Designing a minibinder against a bacterial DUF86 domain-containing protein

Target: MPNPRDIRDYLHDILHDIDNARNFTSNMSLPEFQADEKTIYAVAKCLENIGEAVKRMPDDIRDKYNIIPWREIAGMRDILSHEYFQVEVAEMWITVQNDLQSLEDAVKQILSEMEFRQ

Starting binder: MLEKYALEKIDKLREALRELLDGKDSPNFGFRFAYDYKVFSKRAGKEERKLFREIVKELIEEFLARQ

Co-folded model of the target and the binder:
């Protein structure tokens, strides 16, 4: 069972990977991202890391913050392959542009609530 | 059977993309699509995966053409 320090570390890891994924894609269009293999691999790694950190969240955290789609996020690691067809790349783009803000907001809220419980 | 399953997933993707284009909230679209694709890919054969990718590719190209 992870202790509170480990949980905070995982949450900060998620925030770090969100920041990286956004920075890597800043000022890009989808066609530019689709043509940029190095950036595709970097974003794929960020999403894998987010999924891995989510898998490590204990059930009481996941139950309390059920607005976060924990199961779907944890599955990010399993869809990534060594070949990134245009469909998978476009899906990564949509995830970064559409989904990461609400995840960031929720993670920051969890961290804030853990701090006030001291 | 596969064609029906693939069409249902494509309809969900098309609706979510249309909502994004219209500025409506489409929460967790990327995460949900990735999960659905993973589940589909574990059950589908090679030909079914190719067909699904082609249909989704056409939808995404249509979305980009509207940009």
């Amino acid at each position: 069972m992870p202790n509170p320090r480990d949980i905070r570390d995982y949450l900060h890891d998620i925030l770090h990977d969100i920041d990286n994924a956004r920075n890597f894609t800043s000022n890009m269009s989808l066609p530019e991202f689709q043509a940029d293999e190095k950036t595709i691999y970097a974003v794929a790694k960020c999403l894998e890391n987010i999924g891995e950190a989510v898998k490590r969240m204990p059930d009481d955290i996941r139950d309390k913050y059920n607005i976060i789609p924990w199961r779907e996020i944890a599955g990010m690691r399993d869809i990534l392959s060594h070949e990134y067809f245009q469909v998978e790349v476009a899906e990564m783009w949509i995830t970064v542009q559409n989904d990461l803000q609400s995840l960031e907001d929720a993670v920051k809220q969890i961290l804030s609530e853990m701090e006030f419980r001291q | 059977m596969l064609e029906k399953y693939a069409l249902e997933k494509i309809d969900k993707l098309r609706e979510a993309l249309r909502e994004l284009l219209d500025g409506k909230d489409s929460p967790n679209f990327g995460f949900r699509f990735a999960y659905d694709y993973k589940v589909f890919s574990k059950r589908a054969g090679k030909e079914e995966r190719k067909l699904f990718r082609e249909i989704v590719k056409e939808l995404i190209e249509e979305f980009l053409a509207r940009q």

The site is mostly helical, with a hydrophobic patch (target Ile73, Met76, Ile94, Leu103) bordered by acidic residues (Glu72, Glu91, Asp99). The 67-residue binder lays its second helix across it, burying Phe31 and hydrogen bonding to target Asp99 through the backbone. Its third helix reaches target Val87, Ala90 and Leu30.

All structures and binding outcomes here are computed, and none has been tested experimentally. Each variant mutates the best binder so far, the incumbent, which stays unless outranked.

The first variant is p.Asn28His/p.Phe29Tyr. Loop residue Asn28 rests on target Pro69, while Phe29, at the start of helix 2, contacts target Ile94 and Asp99. Predicted affinity is lower. No reliable binding mode emerges, perhaps because larger side chains crowd the approach to Asp99.

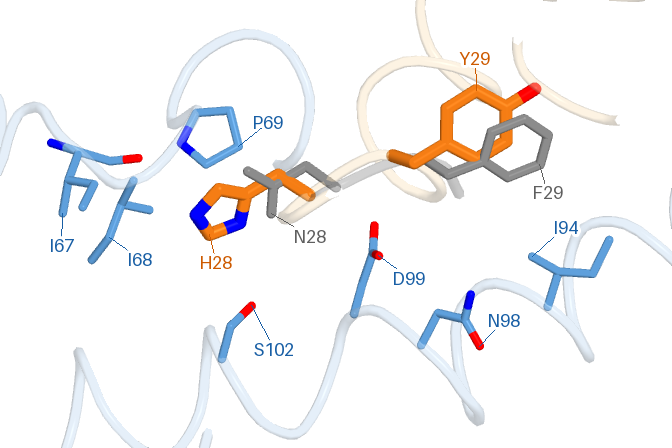
p.Asn28His/p.Phe29Tyr near target Pro69, Ile94 and Asp99, with old side chains gray, new ones orange and target residues blue. Throughout, dashed lines are the polar contacts of just the one model drawn; the text counts only contacts that most of the models share.

In p.Phe31Asn/p.Phe33Lys/p.Val56Gln, the original residues touch the target's hydrophobic patch, Glu91 and Val87, respectively. This variant ranks lower and cannot be placed with confidence. Losing the buried Phe31 ring is a plausible cause, though all three mutations add polarity.

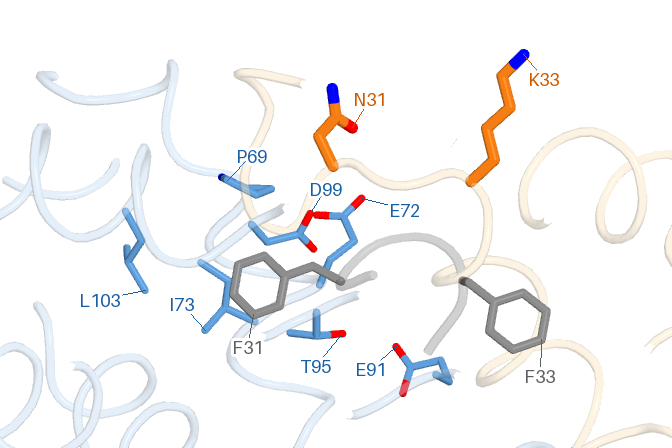
p.Phe31Asn/p.Phe33Lys, overlaid on the earlier pose, near target Ile73, Glu91 and Leu103.

Next, p.Gly30His/p.Tyr35Glu/p.Val56Met changes a glycine bonded to target Asp99, a tyrosine lying against target Arg71 and Glu72, and the valine on target Val87. It is predicted to bind worse, and its pose is uncertain. Histidine may be too bulky at 30, and Glu35 could repel target Glu72.

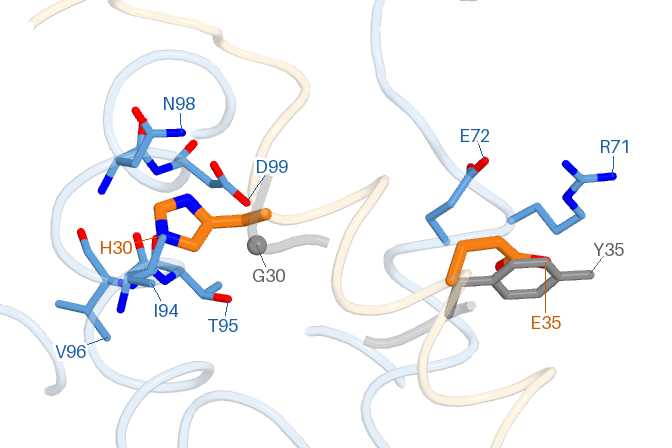
p.Gly30His/p.Tyr35Glu, overlaid on the earlier pose, near target Arg71, Glu72 and Asp99.

With p.Phe29Gln/p.Arg53Lys, the binder gives up the ring on target Ile94 and a helix 3 arginine against target Phe85 and Val87. Predicted affinity is essentially unchanged, and the starting design stays. Gln29 only grazes target Asp99, Lys53 meets target Tyr84, and binder Leu20 reaches target Ile94, possibly covering for the ring.

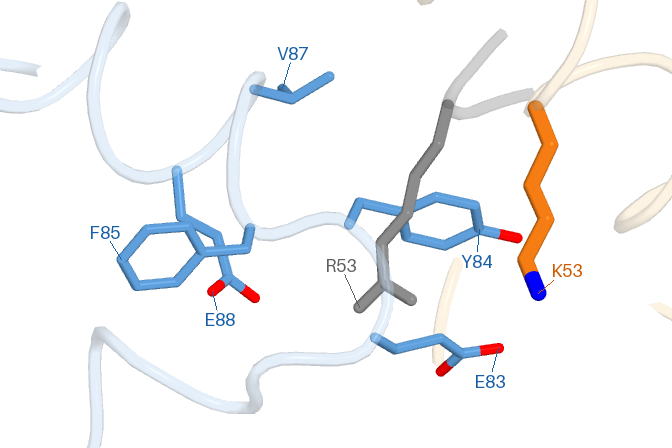
p.Arg53Lys near target Tyr84, Phe85 and Val87.

The variant p.Leu17Met/p.Tyr37His/p.Leu64Val touches all three helices. Leu17 has no lasting target contact, Tyr37 hydrogen bonds to target Glu88, and Leu64 meets target Leu30. The modelled interface improves, making this the incumbent. His37 bonds to target Glu91 and lies against Tyr84 and Val87, Val64 adds target Pro31, and Met17 brushes target Ile94. Binder Arg49 also gains a salt bridge to target Glu83. The smaller residues may seat the helices better, though no mutation is isolated.

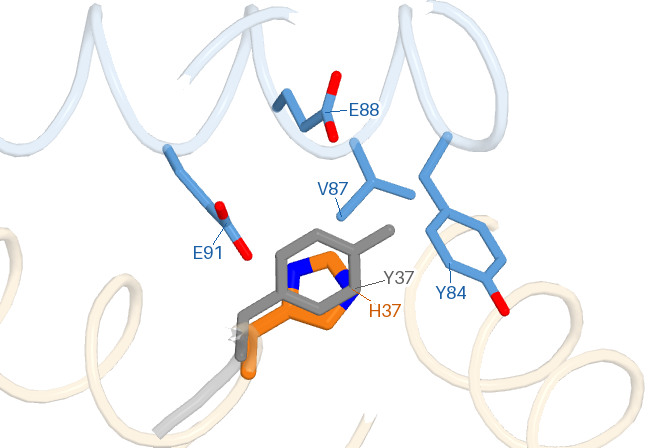
p.Tyr37His among target Tyr84, Val87, Glu88 and Glu91.

In helix 1, p.Met17Asn/p.Leu20Glu replaces two residues that lightly touch target Ile94, with Leu20 also brushing target Asn98. The result is expected to be a weaker binder. Neither new residue holds a contact, suggesting that polar groups suit this hydrophobic edge poorly.

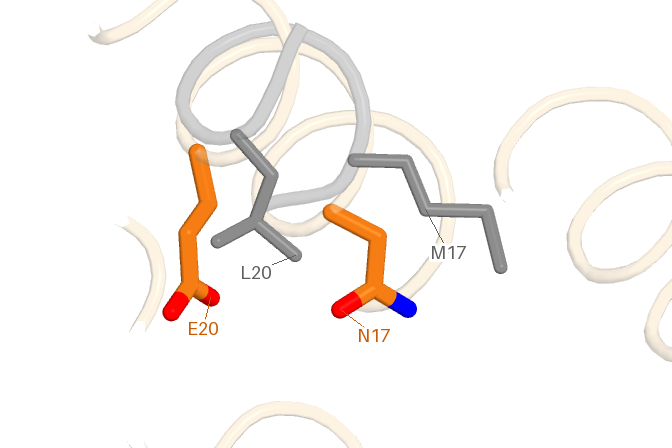
p.Met17Asn/p.Leu20Glu, with the old binder overlaid on the new pose and no target residue near enough to show.

For p.Asn28Leu/p.Phe33Tyr, the incumbent's Asn28 contacts target Pro69 and Asp99, and Phe33 lies on target Glu91. Predicted affinity is much lower, with no dependable pose. Leucine may disfavor the turn into helix 2, or the added hydroxyl may not fit.

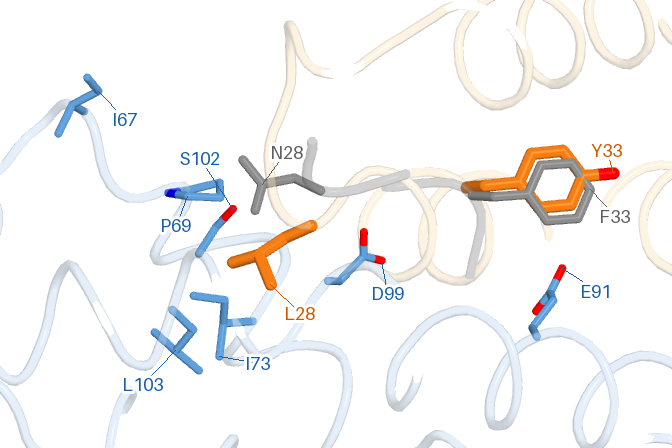
p.Asn28Leu/p.Phe33Tyr near target Pro69, Glu91 and Asp99.

The pair p.Gly30Ala/p.Val56Met enlarges the glycine bonded to target Asp99 and the valine on target Val87. It ranks far higher and becomes the incumbent. Ala30 keeps the backbone bond and adds packing against target Ile94 and Thr95, while Met56 stays on Val87. Binder Leu20 and Leu21 settle on Ile94 too. A methyl group plausibly fills a small gap and steadies the helix, although methionine may share the credit.

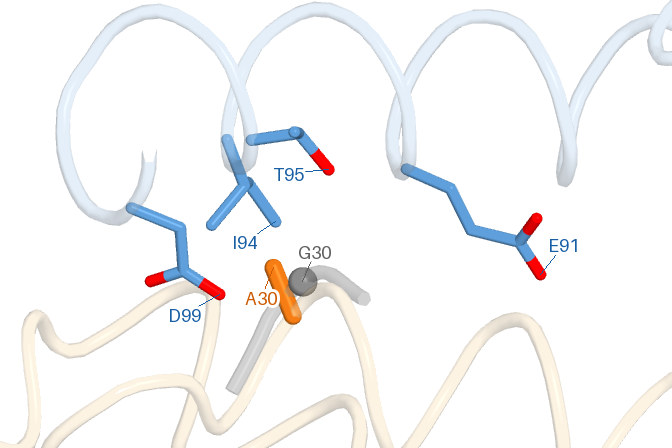
p.Gly30Ala beside target Ile94, Thr95 and Asp99.

In p.Phe29Thr/p.Ile60Met/p.Phe63Leu, Phe29 starts with a backbone bond to target Asp99, while helix 3 residues Ile60 and Phe63 cover target Ala90 and Leu30. The modelled interface deteriorates sharply, leaving no trustworthy pose. Reshaping three hydrophobic residues could disturb the binder's own packing as well as its fit.

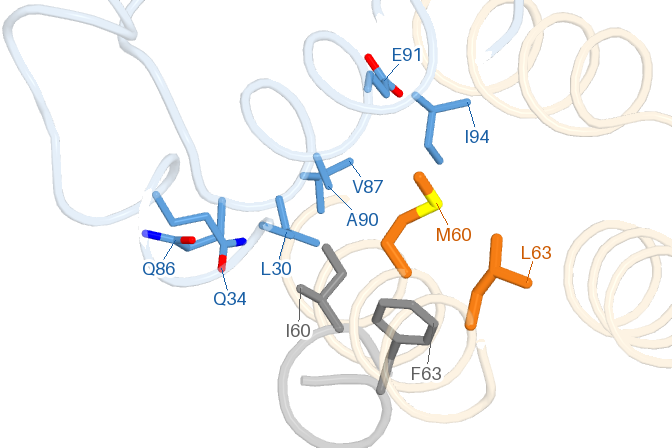
p.Ile60Met/p.Phe63Leu near target Leu30, Ala90 and Ile94.

Then comes p.Asn28Gly/p.Ala30Gly/p.Glu61Asn. Asn28 touches target Pro69 and bonds to the backbone of target Ile67, Ala30 sits against target Ile94 and Thr95, and Glu61 skims target Gln86. This variant is predicted to bind worse. Asn61 gains a hydrogen bond to Gln86, but Gly28 only brushes target Asp99 and Gly30 keeps just its backbone bond. The missing methyl is a likely contributor.

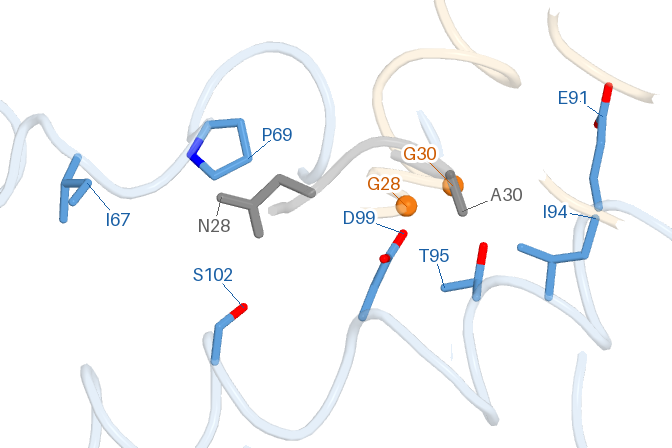
p.Asn28Gly/p.Ala30Gly near target Pro69, Ile94, Thr95 and Asp99.

The loop variant p.Asp25Ala/p.Asn28Gly removes an aspartate without stable target contacts and the same asparagine by target Ile67 and Pro69. Predicted affinity is higher, and both mutations are carried forward. Gly28 bonds to target Asp99 through its backbone, Ala25 grazes target Asn98, and binder Arg32 reaches target Glu72. Glycine may ease the turn, and losing a negative charge may help near Asp99. Gly28 alone thus seems unlikely to explain the previous result.

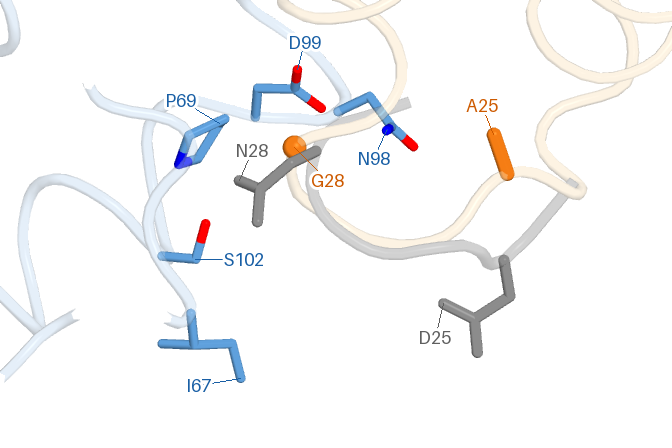
p.Asp25Ala/p.Asn28Gly near target Ile67, Pro69, Asn98 and Asp99.

On helix 3, p.Arg53Lys/p.Lys57Val alters an arginine that now forms a salt bridge with target Glu83 and leans on Tyr84, plus a lysine against target Gln86. It ranks much lower. Both replacements make only glancing contacts, and binder His37 loses target Tyr84. Lysine may lack the reach that arginine uses in this pose, even though the swap was tolerated earlier.

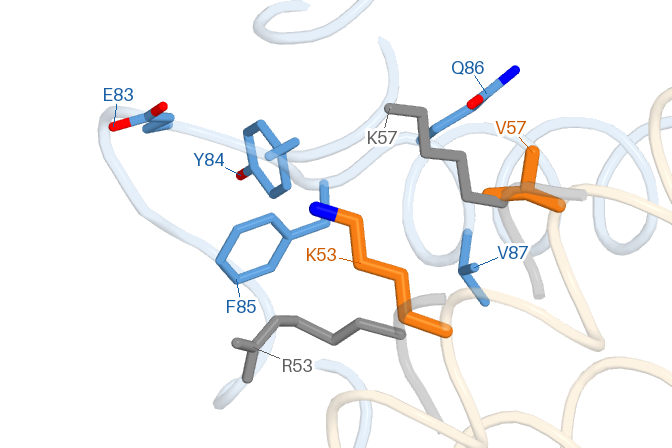
p.Arg53Lys/p.Lys57Val near target Glu83, Tyr84 and Gln86.

In p.Arg32Lys/p.Glu61Asn, the helix 2 arginine lies on target Pro69 and Glu72, and the glutamate hardly reaches target Gln86. A far weaker binder is expected, and the pose is unresolved. Arginine's broad, flat end may matter, but Asn61 has now appeared in two losing variants.

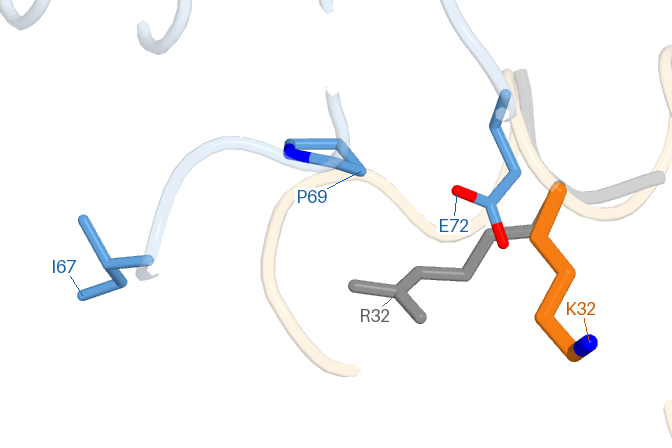
p.Arg32Lys near target Ile67, Pro69 and Glu72.

The combination p.Phe29Glu/p.Arg53Lys changes residues bonded to target Asp99 and Glu83, respectively. Predicted affinity falls steeply. There is no credible pose to inspect, but a new carboxylate near Asp99 could add repulsion to any cost of losing the arginine.

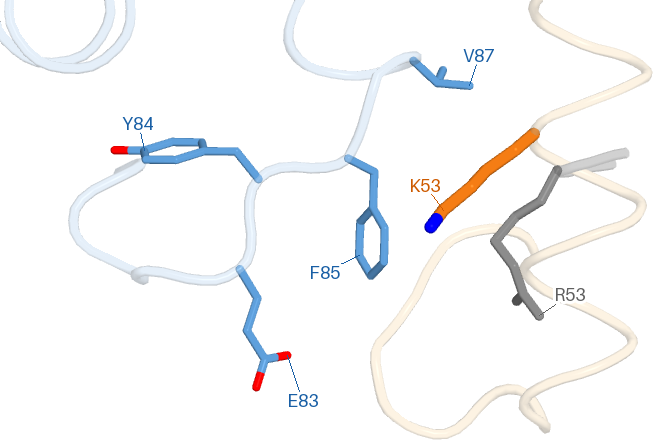
p.Arg53Lys near target Glu83, Tyr84 and Phe85.

With p.Leu20Val/p.Lys38Arg, the residues replaced are a leucine on target Ile94 and a helix 2 lysine bonded to the backbone of target Arg77. The variant is predicted to bind much worse and finds no convincing placement. Valine may fall short of Ile94, or arginine may fit poorly beside Arg77.

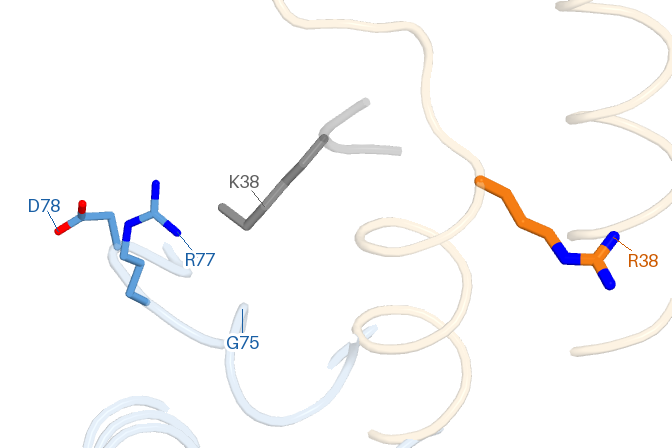
p.Lys38Arg, overlaid on the earlier pose, near target Gly75, Arg77 and Asp78.

The variant p.Glu3Ser/p.Arg53Lys/p.Lys57Val revisits the contacts with target Glu83, Tyr84 and Gln86, and changes an N-terminal glutamate that holds no target contact. It ranks far below the incumbent. Ser3 stays unengaged, Val57 meets Gln86, and Lys53 touches Tyr84 and bonds to the Glu83 backbone. The salt bridge is again absent, as is the bond from binder Ser41 to Tyr84, which may explain the drop.

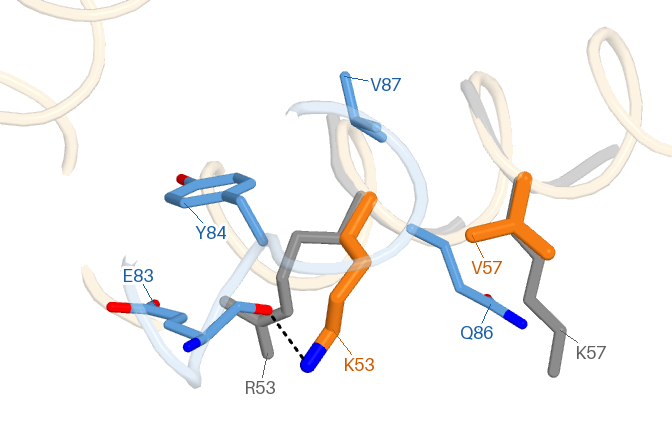
p.Arg53Lys/p.Lys57Val beside target Glu83, Tyr84, Gln86 and Val87.

In p.Leu21Val/p.Ser41Trp, Leu21 rests on target Ile94 and Ser41, in helix 2, hydrogen bonds to target Tyr84. The modelled interface deteriorates greatly. Val21 loses its contact, Trp41 merely brushes target Phe85, and binder His37 and Lys38 let go of target Tyr84 and Arg77. Tryptophan probably crowds this corner, while valine seems too short.

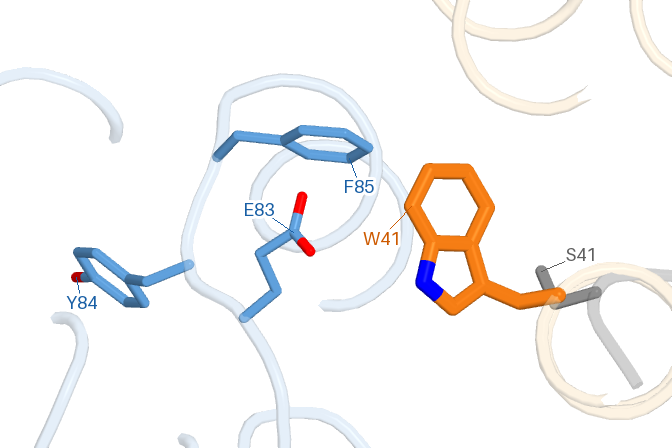
p.Ser41Trp near target Glu83, Tyr84 and Phe85.

The best design overall is p.Leu17Met/p.Asp25Ala/p.Asn28Gly/p.Gly30Ala/p.Tyr37His/p.Val56Met/p.Leu64Val, which ranks far above the start and has a confidently predicted interface.

Final binder: MLEKYALEKIDKLREAMRELLDGKASPGFAFRFAYDHKVFSKRAGKEERKLFREIMKELIEEFVARQ

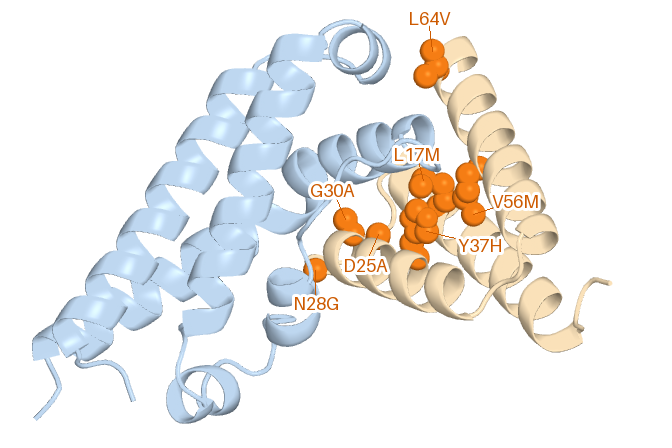
The final complex, with the target pale blue, the binder pale orange and side chains differing from the start as orange spheres.

The predictions favor a binder that points the backbone of residues 28 to 31 at target Asp99, with glycine at 28, alanine at 30 and Phe31 in the hydrophobic patch. Target Ile94 is best covered by leucines at 20 and 21, and target Val87, Ala90 and Leu30 by hydrophobic residues at 56, 60, 63 and 64. The favored polar contacts pair binder His37 with target Glu91, Lys38 with the Arg77 backbone, a small Ser41 with Tyr84, and arginines at 49 and 53 with Glu83.

Since mutations always came in groups, these preferences are inferences. The predictions argue against bulk at binder positions 28, 30 and 41, acidic residues near target Asp99 or Glu72, and shorter or polar residues facing target Ile94. Even exchanges between lysine and arginine at 32, 38 and 53 deserve caution once the interface is well seated.